The target is a PPC domain-containing protein from Hyphomicrobiales.

Target sequence: MVDVIARAQMGEVIWAQLDRDADLYTEILEICRRENIRSGVVLNIVGGLRKARLSLPVVSTSIDAPPGILELEGMMEAQGIGTIGYSADTYDSEHTSGIIYHAGEPNLHIHLTITHEGKSYMGHLIEGCIVRSLHPRSHFTIVLAKTPGALLNFRVSEEKTEKYPNGLPIHDLVQE

Starting minibinder: DLEYRREKFFYELRIRAAKHKYDAYDSPEYSEEEKKYNKEKTLKEIKELEEQLKKLIEAYEKAN

A model of the two together, with the target as the first chain:
Amino acid sequence: MVDVIARAQMGEVIWAQLDRDADLYTEILEICRRENIRSGVVLNIVGGLRKARLSLPVVSTSIDAPPGILELEGMMEAQGIGTIGYSADTYDSEHTSGIIYHAGEPNLHIHLTITHEGKSYMGHLIEGCIVRSLHPRSHFTIVLAKTPGALLNFRVSEEKTEKYPNGLPIHDLVQE
Amino acid sequence: DLEYRREKFFYELRIRAAKHKYDAYDSPEYSEEEKKYNKEKTLKEIKELEEQLKKLIEAYEKAN
Repeated sequence: MVDVIARAQMGEVIWAQLDRDADLYTEILEICRRENIRSGVVLNIVGGLRKARLSLPVVSTSIDAPPGILELEGMMEAQGIGTIGYSADTYDSEHTSGIIYHAGEPNLHIHLTITHEGKSYMGHLIEGCIVRSLHPRSHFTIVLAKTPGALLNFRVSEEKTEKYPNGLPIHDLVQE
Repeated sequence: DLEYRREKFFYELRIRAAKHKYDAYDSPEYSEEEKKYNKEKTLKEIKELEEQLKKLIEAYEKAN
């Protein structure tokens, strides 16, 4: 049984090619601001990194445990997918994954998978993933799509806990 | 107040991204000449962004 459904139209699809040494998280957020994306999907992230920083769970037995940060350097392949929502609250807030929601900004919920020295790692994309390319114009490609009609509203809820006295953060899917 | 916080966040984000880029130039894949050039360029970018952020904060505090 699906708890919540919102319907949207597939809107403008935006292709972006990142330059060498771009910060992946920052560039996606900048595109979202420039193109006024408050609701969308990250359809495709493909390319190489020379530095990665990912937020990921490290204690599997506690939902409230803080996430760890994986930091890797060197040649890496990367792929990713995600959602683009909007942080409607007037306060900055922190999701249980450790990602900070910034009030009035589009917000990125992106899972990035990377390979490093023969191993694969997956986590939440945060700042610090740096595009790798021998040429200044890289082949690192992002494909985004706007999805007007549905909104993933990143907000604090009315459910307060000891850890979240202002309210437990939620991803509130709403029909617009 | 929200507009100020959004603009402040944007400068802070760009500064952090530039600092990550600065550190990434330590990779052995860059020649010493490329490292020097790119680090100096990036440091200048960071200083310019920090000056802009400082101006934004000072203007807001003066007005409020």

All structures here are computed rather than measured, so every effect on binding is a prediction.

## Trial 1

If the binder carried R6E and E29D, would it bind more strongly?

Prediction: No, it would bind far more weakly than the starting design, our first template. Binder Arg6 forms a salt bridge with target Glu105, and binder Glu29 pairs with target Arg50 and Arg132. The variant cannot be placed reliably, but an acid facing Glu105 may be repelled, and the shorter aspartate may reach the arginines poorly.

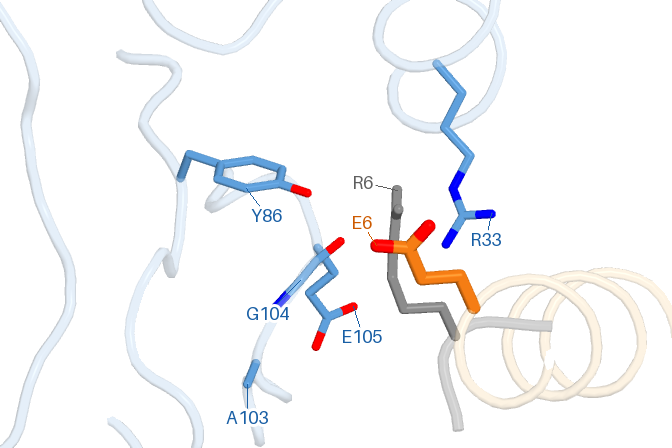
R6E near target Arg33 and Glu105, with the old side chain gray, the new one orange and target residues blue. These views use one predicted model apiece and draw its polar contacts as dashes; the description keeps to bonds found in a majority of the models.

## Trial 2

How would you characterise the impact of R5S, R16H and A24R on the bound state?

Prediction: It is greatly destabilised, leaving no dependable binding geometry. In the template, binder Arg5 hydrogen-bonds to the backbone of target Thr90, and binder Arg16 pairs with target Glu127. Binder Ala24 rests against target Arg50 and Ile130, where arginine could bring both crowding and repulsion.

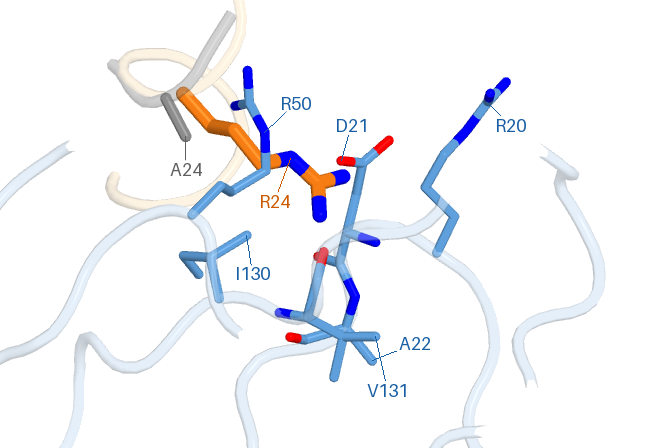
A24R overlaid on the template's pose, near target Arg50 and Ile130.

## Trial 3

Would A17H, H20Q and S27E tighten or loosen the grip on the target?

Prediction: Loosen it sharply. Binder Ala17 sits against target Asp23 and Thr26, binder His20 meets target Arg53, Glu127 and Gly128, and binder Ser27 grazes target Arg50. The new contacts are uncertain, though histidine may be too bulky to replace alanine.

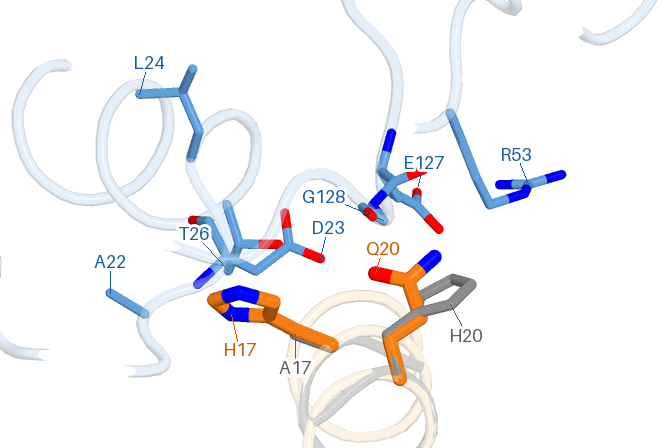
H20Q and A17H overlaid on the template's pose, near target Asp23, Thr26 and Arg53.

## Trial 4

Do R6D and L13R reduce the binder's affinity?

Prediction: Yes, they reduce it greatly, and no convincing complex emerges. Aspartate replaces the positive partner of target Glu105. Binder Leu13 nestles against target Thr26, Leu29 and Glu127, a partly nonpolar site that probably suits leucine's shape better than a long, charged side chain.

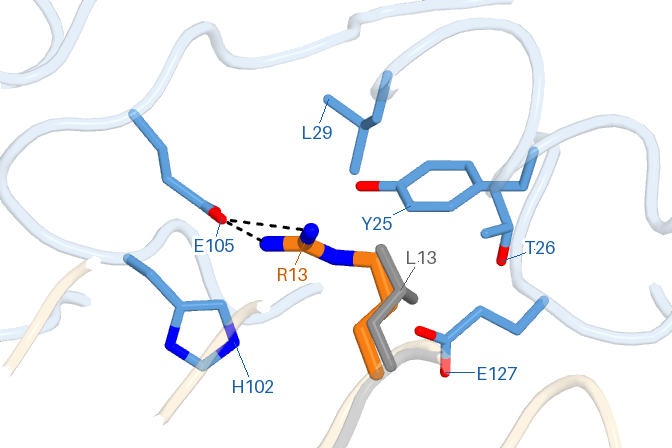
L13R among target Thr26, Leu29 and Glu127.

## Trial 5

Does the variant with R5V, F9L and H20F gain or lose affinity compared with the template?

Prediction: It loses a great deal, and its placement is unresolved. The binder gives up the arginine that bonds to target Thr90 and the aromatic ring lying against target Leu29, His102 and Glu105. Phenylalanine at binder position 20 may also suit its charged neighbours poorly.

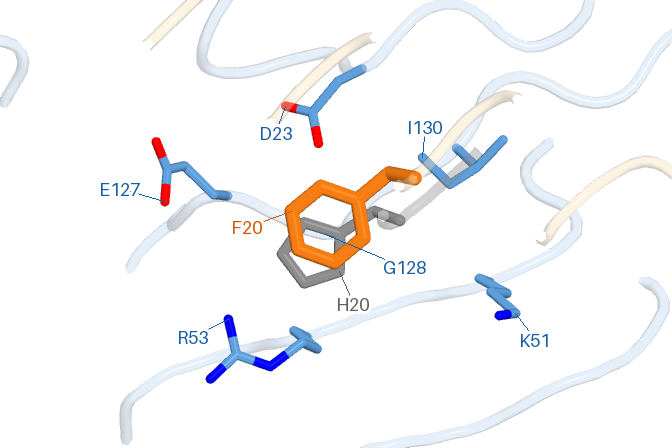
H20F near target Lys51, Arg53 and Glu127.

## Trial 6

Do A17N and S27W help or hurt?

Prediction: They hurt. Asparagine may crowd target Asp23 and Thr26 where alanine fits, while tryptophan adds bulk to the binder's loop near target Arg50. Without a trustworthy structure, both explanations remain tentative.

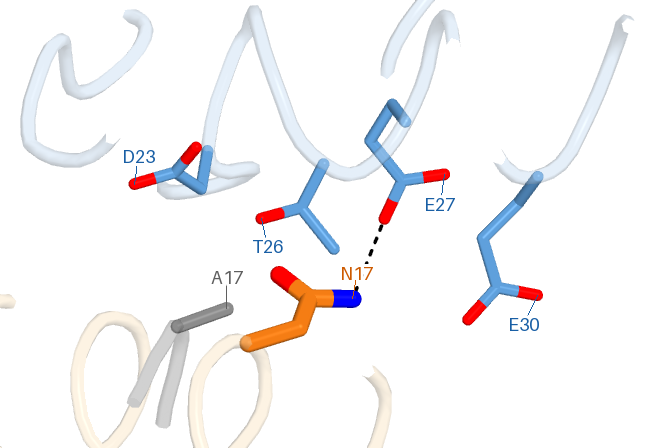
A17N beside target Asp23 and Thr26.

## Trial 7

If the binder carried R5M, F10W and A17S, would its binding get stronger?

Prediction: Yes, it would, and this variant becomes the template. Binder Trp10 keeps phenylalanine's contacts with target Glu30 and Arg33, reaches target Leu29, and hydrogen-bonds to target Glu105. Binder Ser17 stays small while adding hydrogen bonds to target Asp23 and Thr26. Together, these gains plausibly outweigh losing binder Arg5's bond to target Thr90.

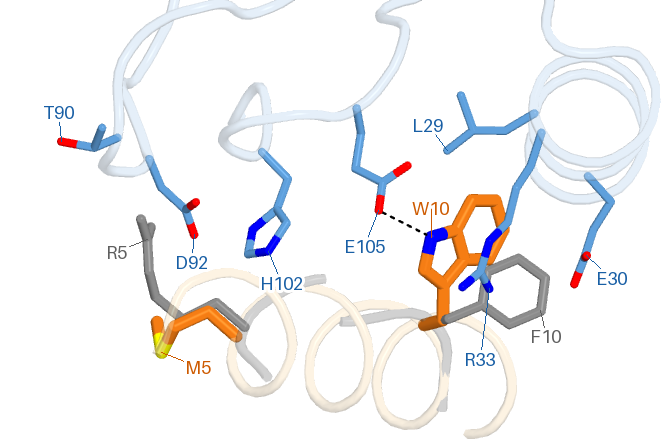
F10W and R5M with target Leu29, Arg33, Thr90 and Glu105.

## Trial 8

What do M5L, S17Q and H20F do to the bound state?

Prediction: They strongly destabilise it, and the binder's position becomes uncertain. Binder Met5 has no steady contact to lose, but binder His20 now hydrogen-bonds to target Lys51, which a phenylalanine ring cannot do. Glutamine may also overfill serine's place beside target Asp23 and Thr26.

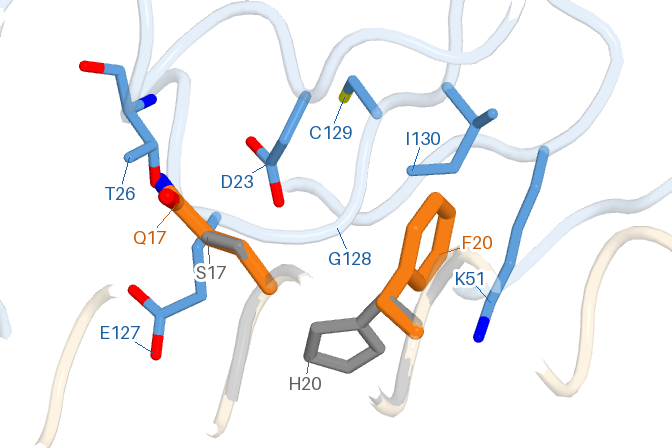
H20F and S17Q overlaid on the template's pose, near target Asp23, Thr26 and Lys51.

## Trial 9

Would F9W, Y25H and N38Y tighten or loosen the grip?

Prediction: Tighten it, and all three mutations enter the template. Binder Trp9 preserves phenylalanine's packing and adds a hydrogen bond to target His102, while binder His25 retains the bond to target Asp21. From the second helix, binder Tyr38 hydrogen-bonds to target Arg20, where asparagine had no lasting contact.

Elsewhere, binder Tyr30 also bonds to target Arg20, and binder Asp23 gains a salt bridge with target Lys51. The benefit may be spread across these additions.

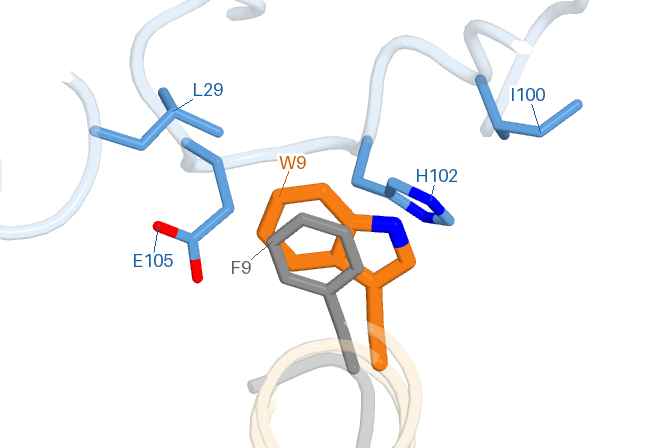
F9W beside target Leu29, His102 and Glu105.

## Trial 10

Do R16F, K21R and Y38F reduce affinity for the target?

Prediction: Yes, severely. The two phenylalanines remove the charge that pairs with target Glu127 and the hydroxyl that bonds to target Arg20. K21R keeps a positive charge beside target Asp21, but its effect is unclear because the variant has no reliable bound structure.

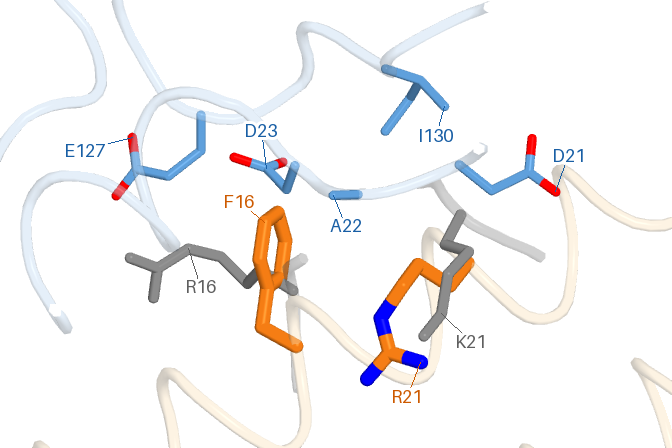
K21R and R16F near target Asp21 and Glu127.

## Trial 11

Does the variant with L2I, H25G and E29Q gain or lose affinity against the template?

Prediction: It loses affinity. Binder Gln29 gives up the salt bridges to target Arg50 and Arg132 and merely brushes target Met75, suggesting that charge matters here. Binder Gly25 loses the bond to target Asp21 and may make the helix less stable. A faint contact between binder Leu2 and target Ala103 also disappears.

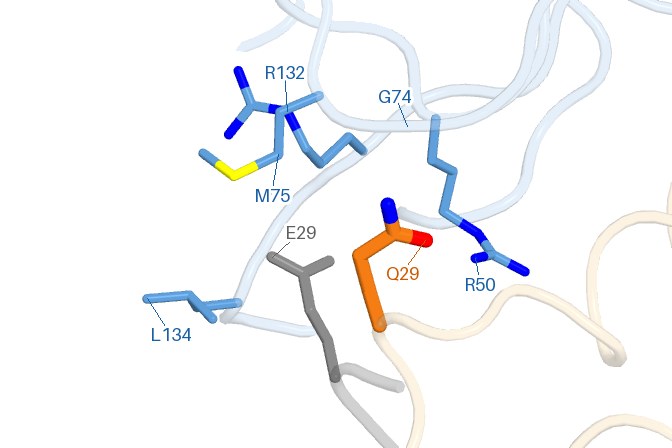
E29Q near target Arg50, Met75 and Arg132.

## Trial 12

Do L13I, H20Y and A24S help or hurt?

Prediction: They hurt. Binder Ile13 still touches target Tyr25 and Glu127 but misses Thr26. Binder Tyr20 hydrogen-bonds to target Arg53 instead of Lys51, and binder Ser24 trades packing against target Arg50 for a backbone hydrogen bond. The new bonds apparently fail to cover the losses, which include binder Asp23's salt bridge with target Lys51.

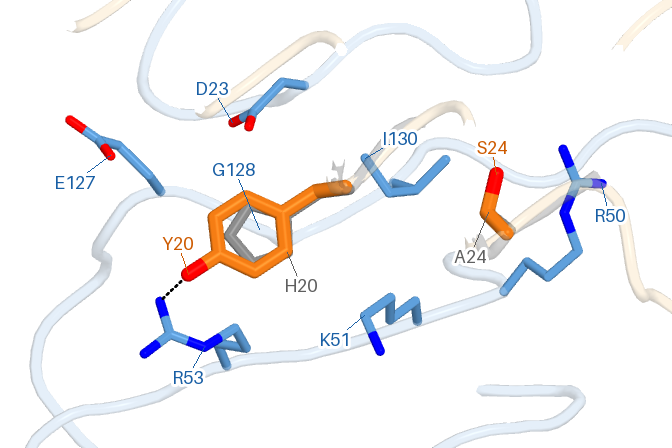
H20Y and A24S with target Arg50, Lys51 and Arg53.

## Trial 13

If the binder carried R16E and Y30I, would it bind more strongly?

Prediction: No, binding would weaken greatly. Binder Glu16 faces target Glu127, turning a salt bridge into a likely repulsion. Binder Ile30 still touches target Arg50 but lacks tyrosine's hydrogen bonds to target Arg20 and Asp21. Farther away, binder Trp10 and Arg14 lose their links to target Glu105 and Glu30, respectively.

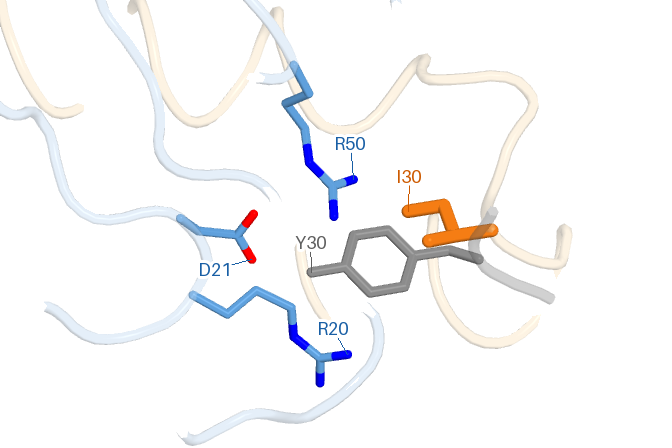
Y30I beside target Arg20, Asp21 and Arg50.

## Trial 14

How would you characterise the effect of R6N and E29M on the bound state?

Prediction: It is destabilised. Binder Asn6 hydrogen-bonds to target His102 but forfeits arginine's interactions with target Gly104 and Glu105. Binder Met29 leans on target Arg132 without glutamate's salt bridges. Neutral contacts seem to be poor substitutes for these charge pairs.

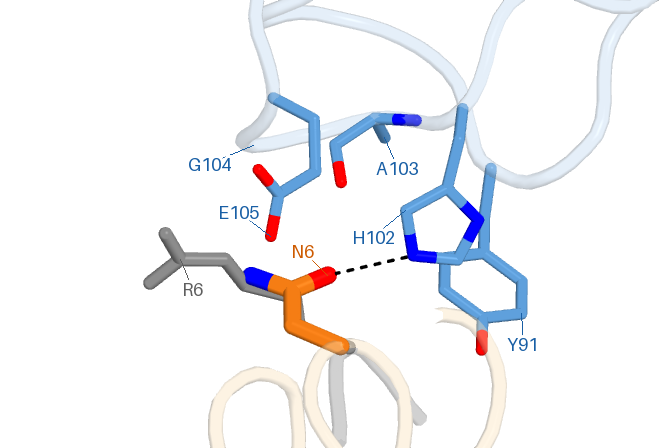
R6N near target His102, Gly104 and Glu105.

## Trial 15

Would E50K and Q52E tighten or loosen the hold on the target?

Prediction: Tighten it, so both are carried into the template. These positions lie on the binder's second helix and make no steady target contact before or after. Binder Trp10 gains packing against target Thr26 but loses its contacts with target Glu105, and binder Arg6 also stops packing against that glutamate. The contacts do not explain the improvement.

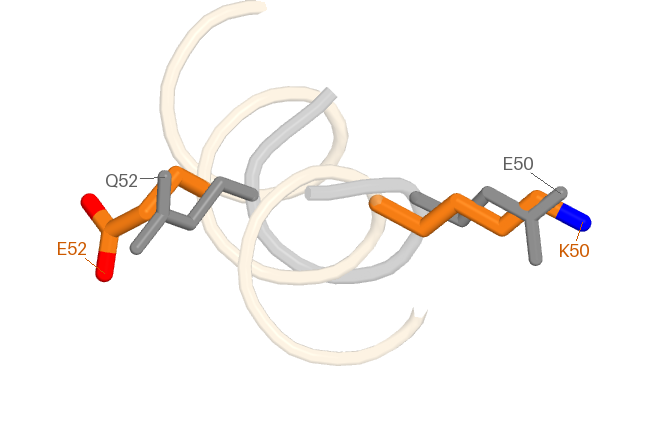
E50K and Q52E, with no target residue close enough to draw.

## Trial 16

Do L13V, K21Y and H25Q reduce the binder's affinity?

Prediction: Yes, by a wide margin. Binder Val13 touches target Thr26 in place of Tyr25 and Glu127, so it may be too short to fill leucine's site. Binder Tyr21 and Gln25 both keep contact with target Asp21, although tyrosine removes a positive charge beside that acid.

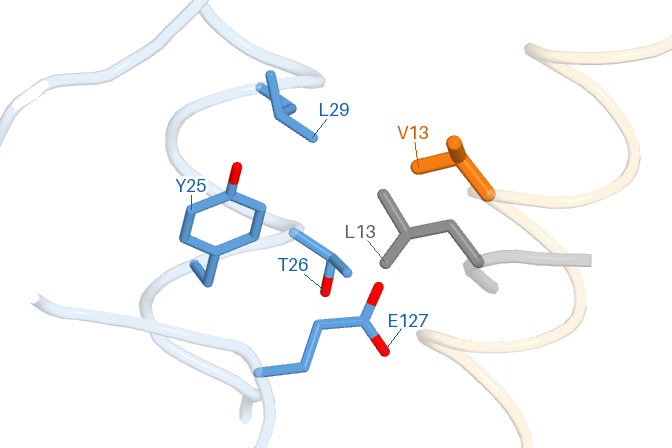
L13V among target Tyr25, Thr26 and Glu127.

## Trial 17

Compared with the template, does the variant with M5L, E29M and Y38N gain or lose affinity?

Prediction: It loses heavily. Binder Met29 settles against target Met75 and abandons both arginines, while binder Asn38 cannot sustain the bond to target Arg20. Binder Leu5 lacks the backbone hydrogen bond that Met5 now makes with target His102. Any of these losses could contribute.

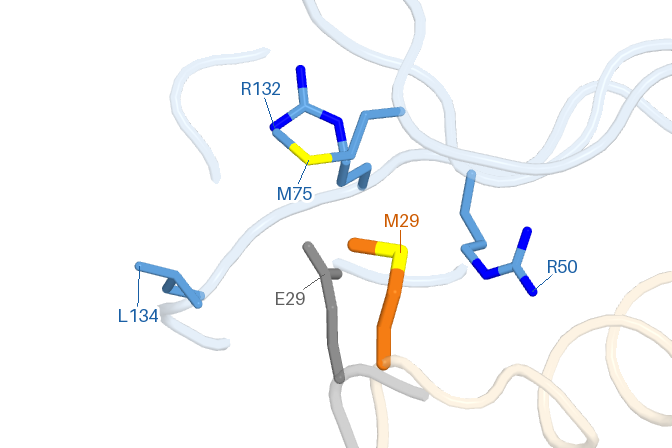
E29M near target Arg50, Met75 and Arg132.

## Trial 18

Do R14K and K21Y help or hurt?

Prediction: They hurt badly. The local contacts do not explain this: binder Lys14 gains a salt bridge with target Glu30, and binder Tyr21 adds a hydrogen bond to target Asp21 and packing against target Ile130. The cost may lie elsewhere, since binder Trp10 and Ser17 lose packing against target Thr26, and binder His25 loses its bond to target Asp21.

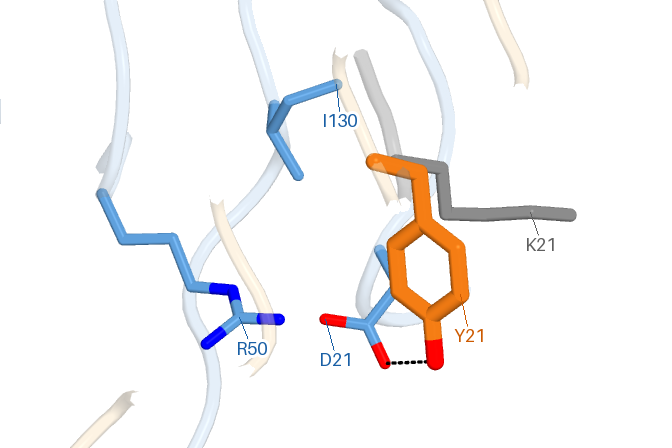
K21Y beside target Asp21, Arg50 and Ile130.

## What the target wants

The best design comes from trial 15 and is predicted to bind far better than the start. It carries R5M, F9W, F10W, A17S, Y25H, N38Y, E50K and Q52E.

Final sequence: DLEYMREKWWYELRIRSAKHKYDAHDSPEYSEEEKKYYKEKTLKEIKELKEELKKLIEAYEKAN

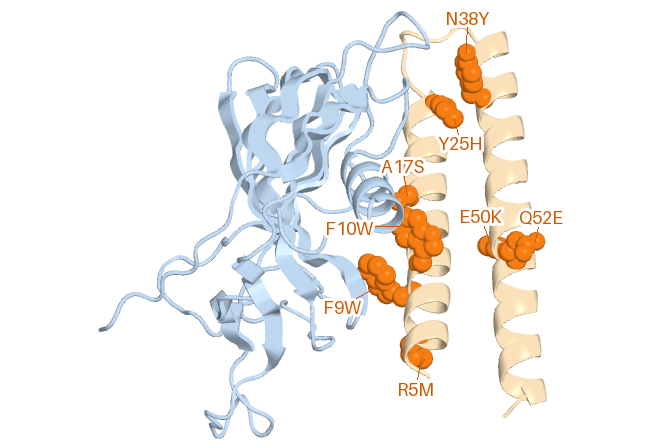
The final complex, with the target pale blue, the binder pale orange and side chains that differ from the start as orange spheres.

Because the mutations come in groups, preferences at single positions are inferences. On the binder's first helix, the predictions favor tryptophans at 9 and 10 around target Leu29, leucine at 13, and histidine at 20. They favor small residues at 17 and 24, with serine bonding to target Asp23 and Thr26 and alanine fitting against target Arg50 and Ile130.

They also favor matched charges: binder Arg6 and Arg16 opposite target Glu105 and Glu127, and binder Glu29 opposite target Arg50 and Arg132. Binder Tyr30 and Tyr38 supply hydrogen bonds to target Arg20, while binder Lys21, His25 and Tyr30 engage target Asp21.

The predictions argue against neutralising or reversing those binder charges, adding bulk at 17 or 24, replacing Leu13, His20 or Lys21, and removing the hydroxyls of Tyr30 or Tyr38.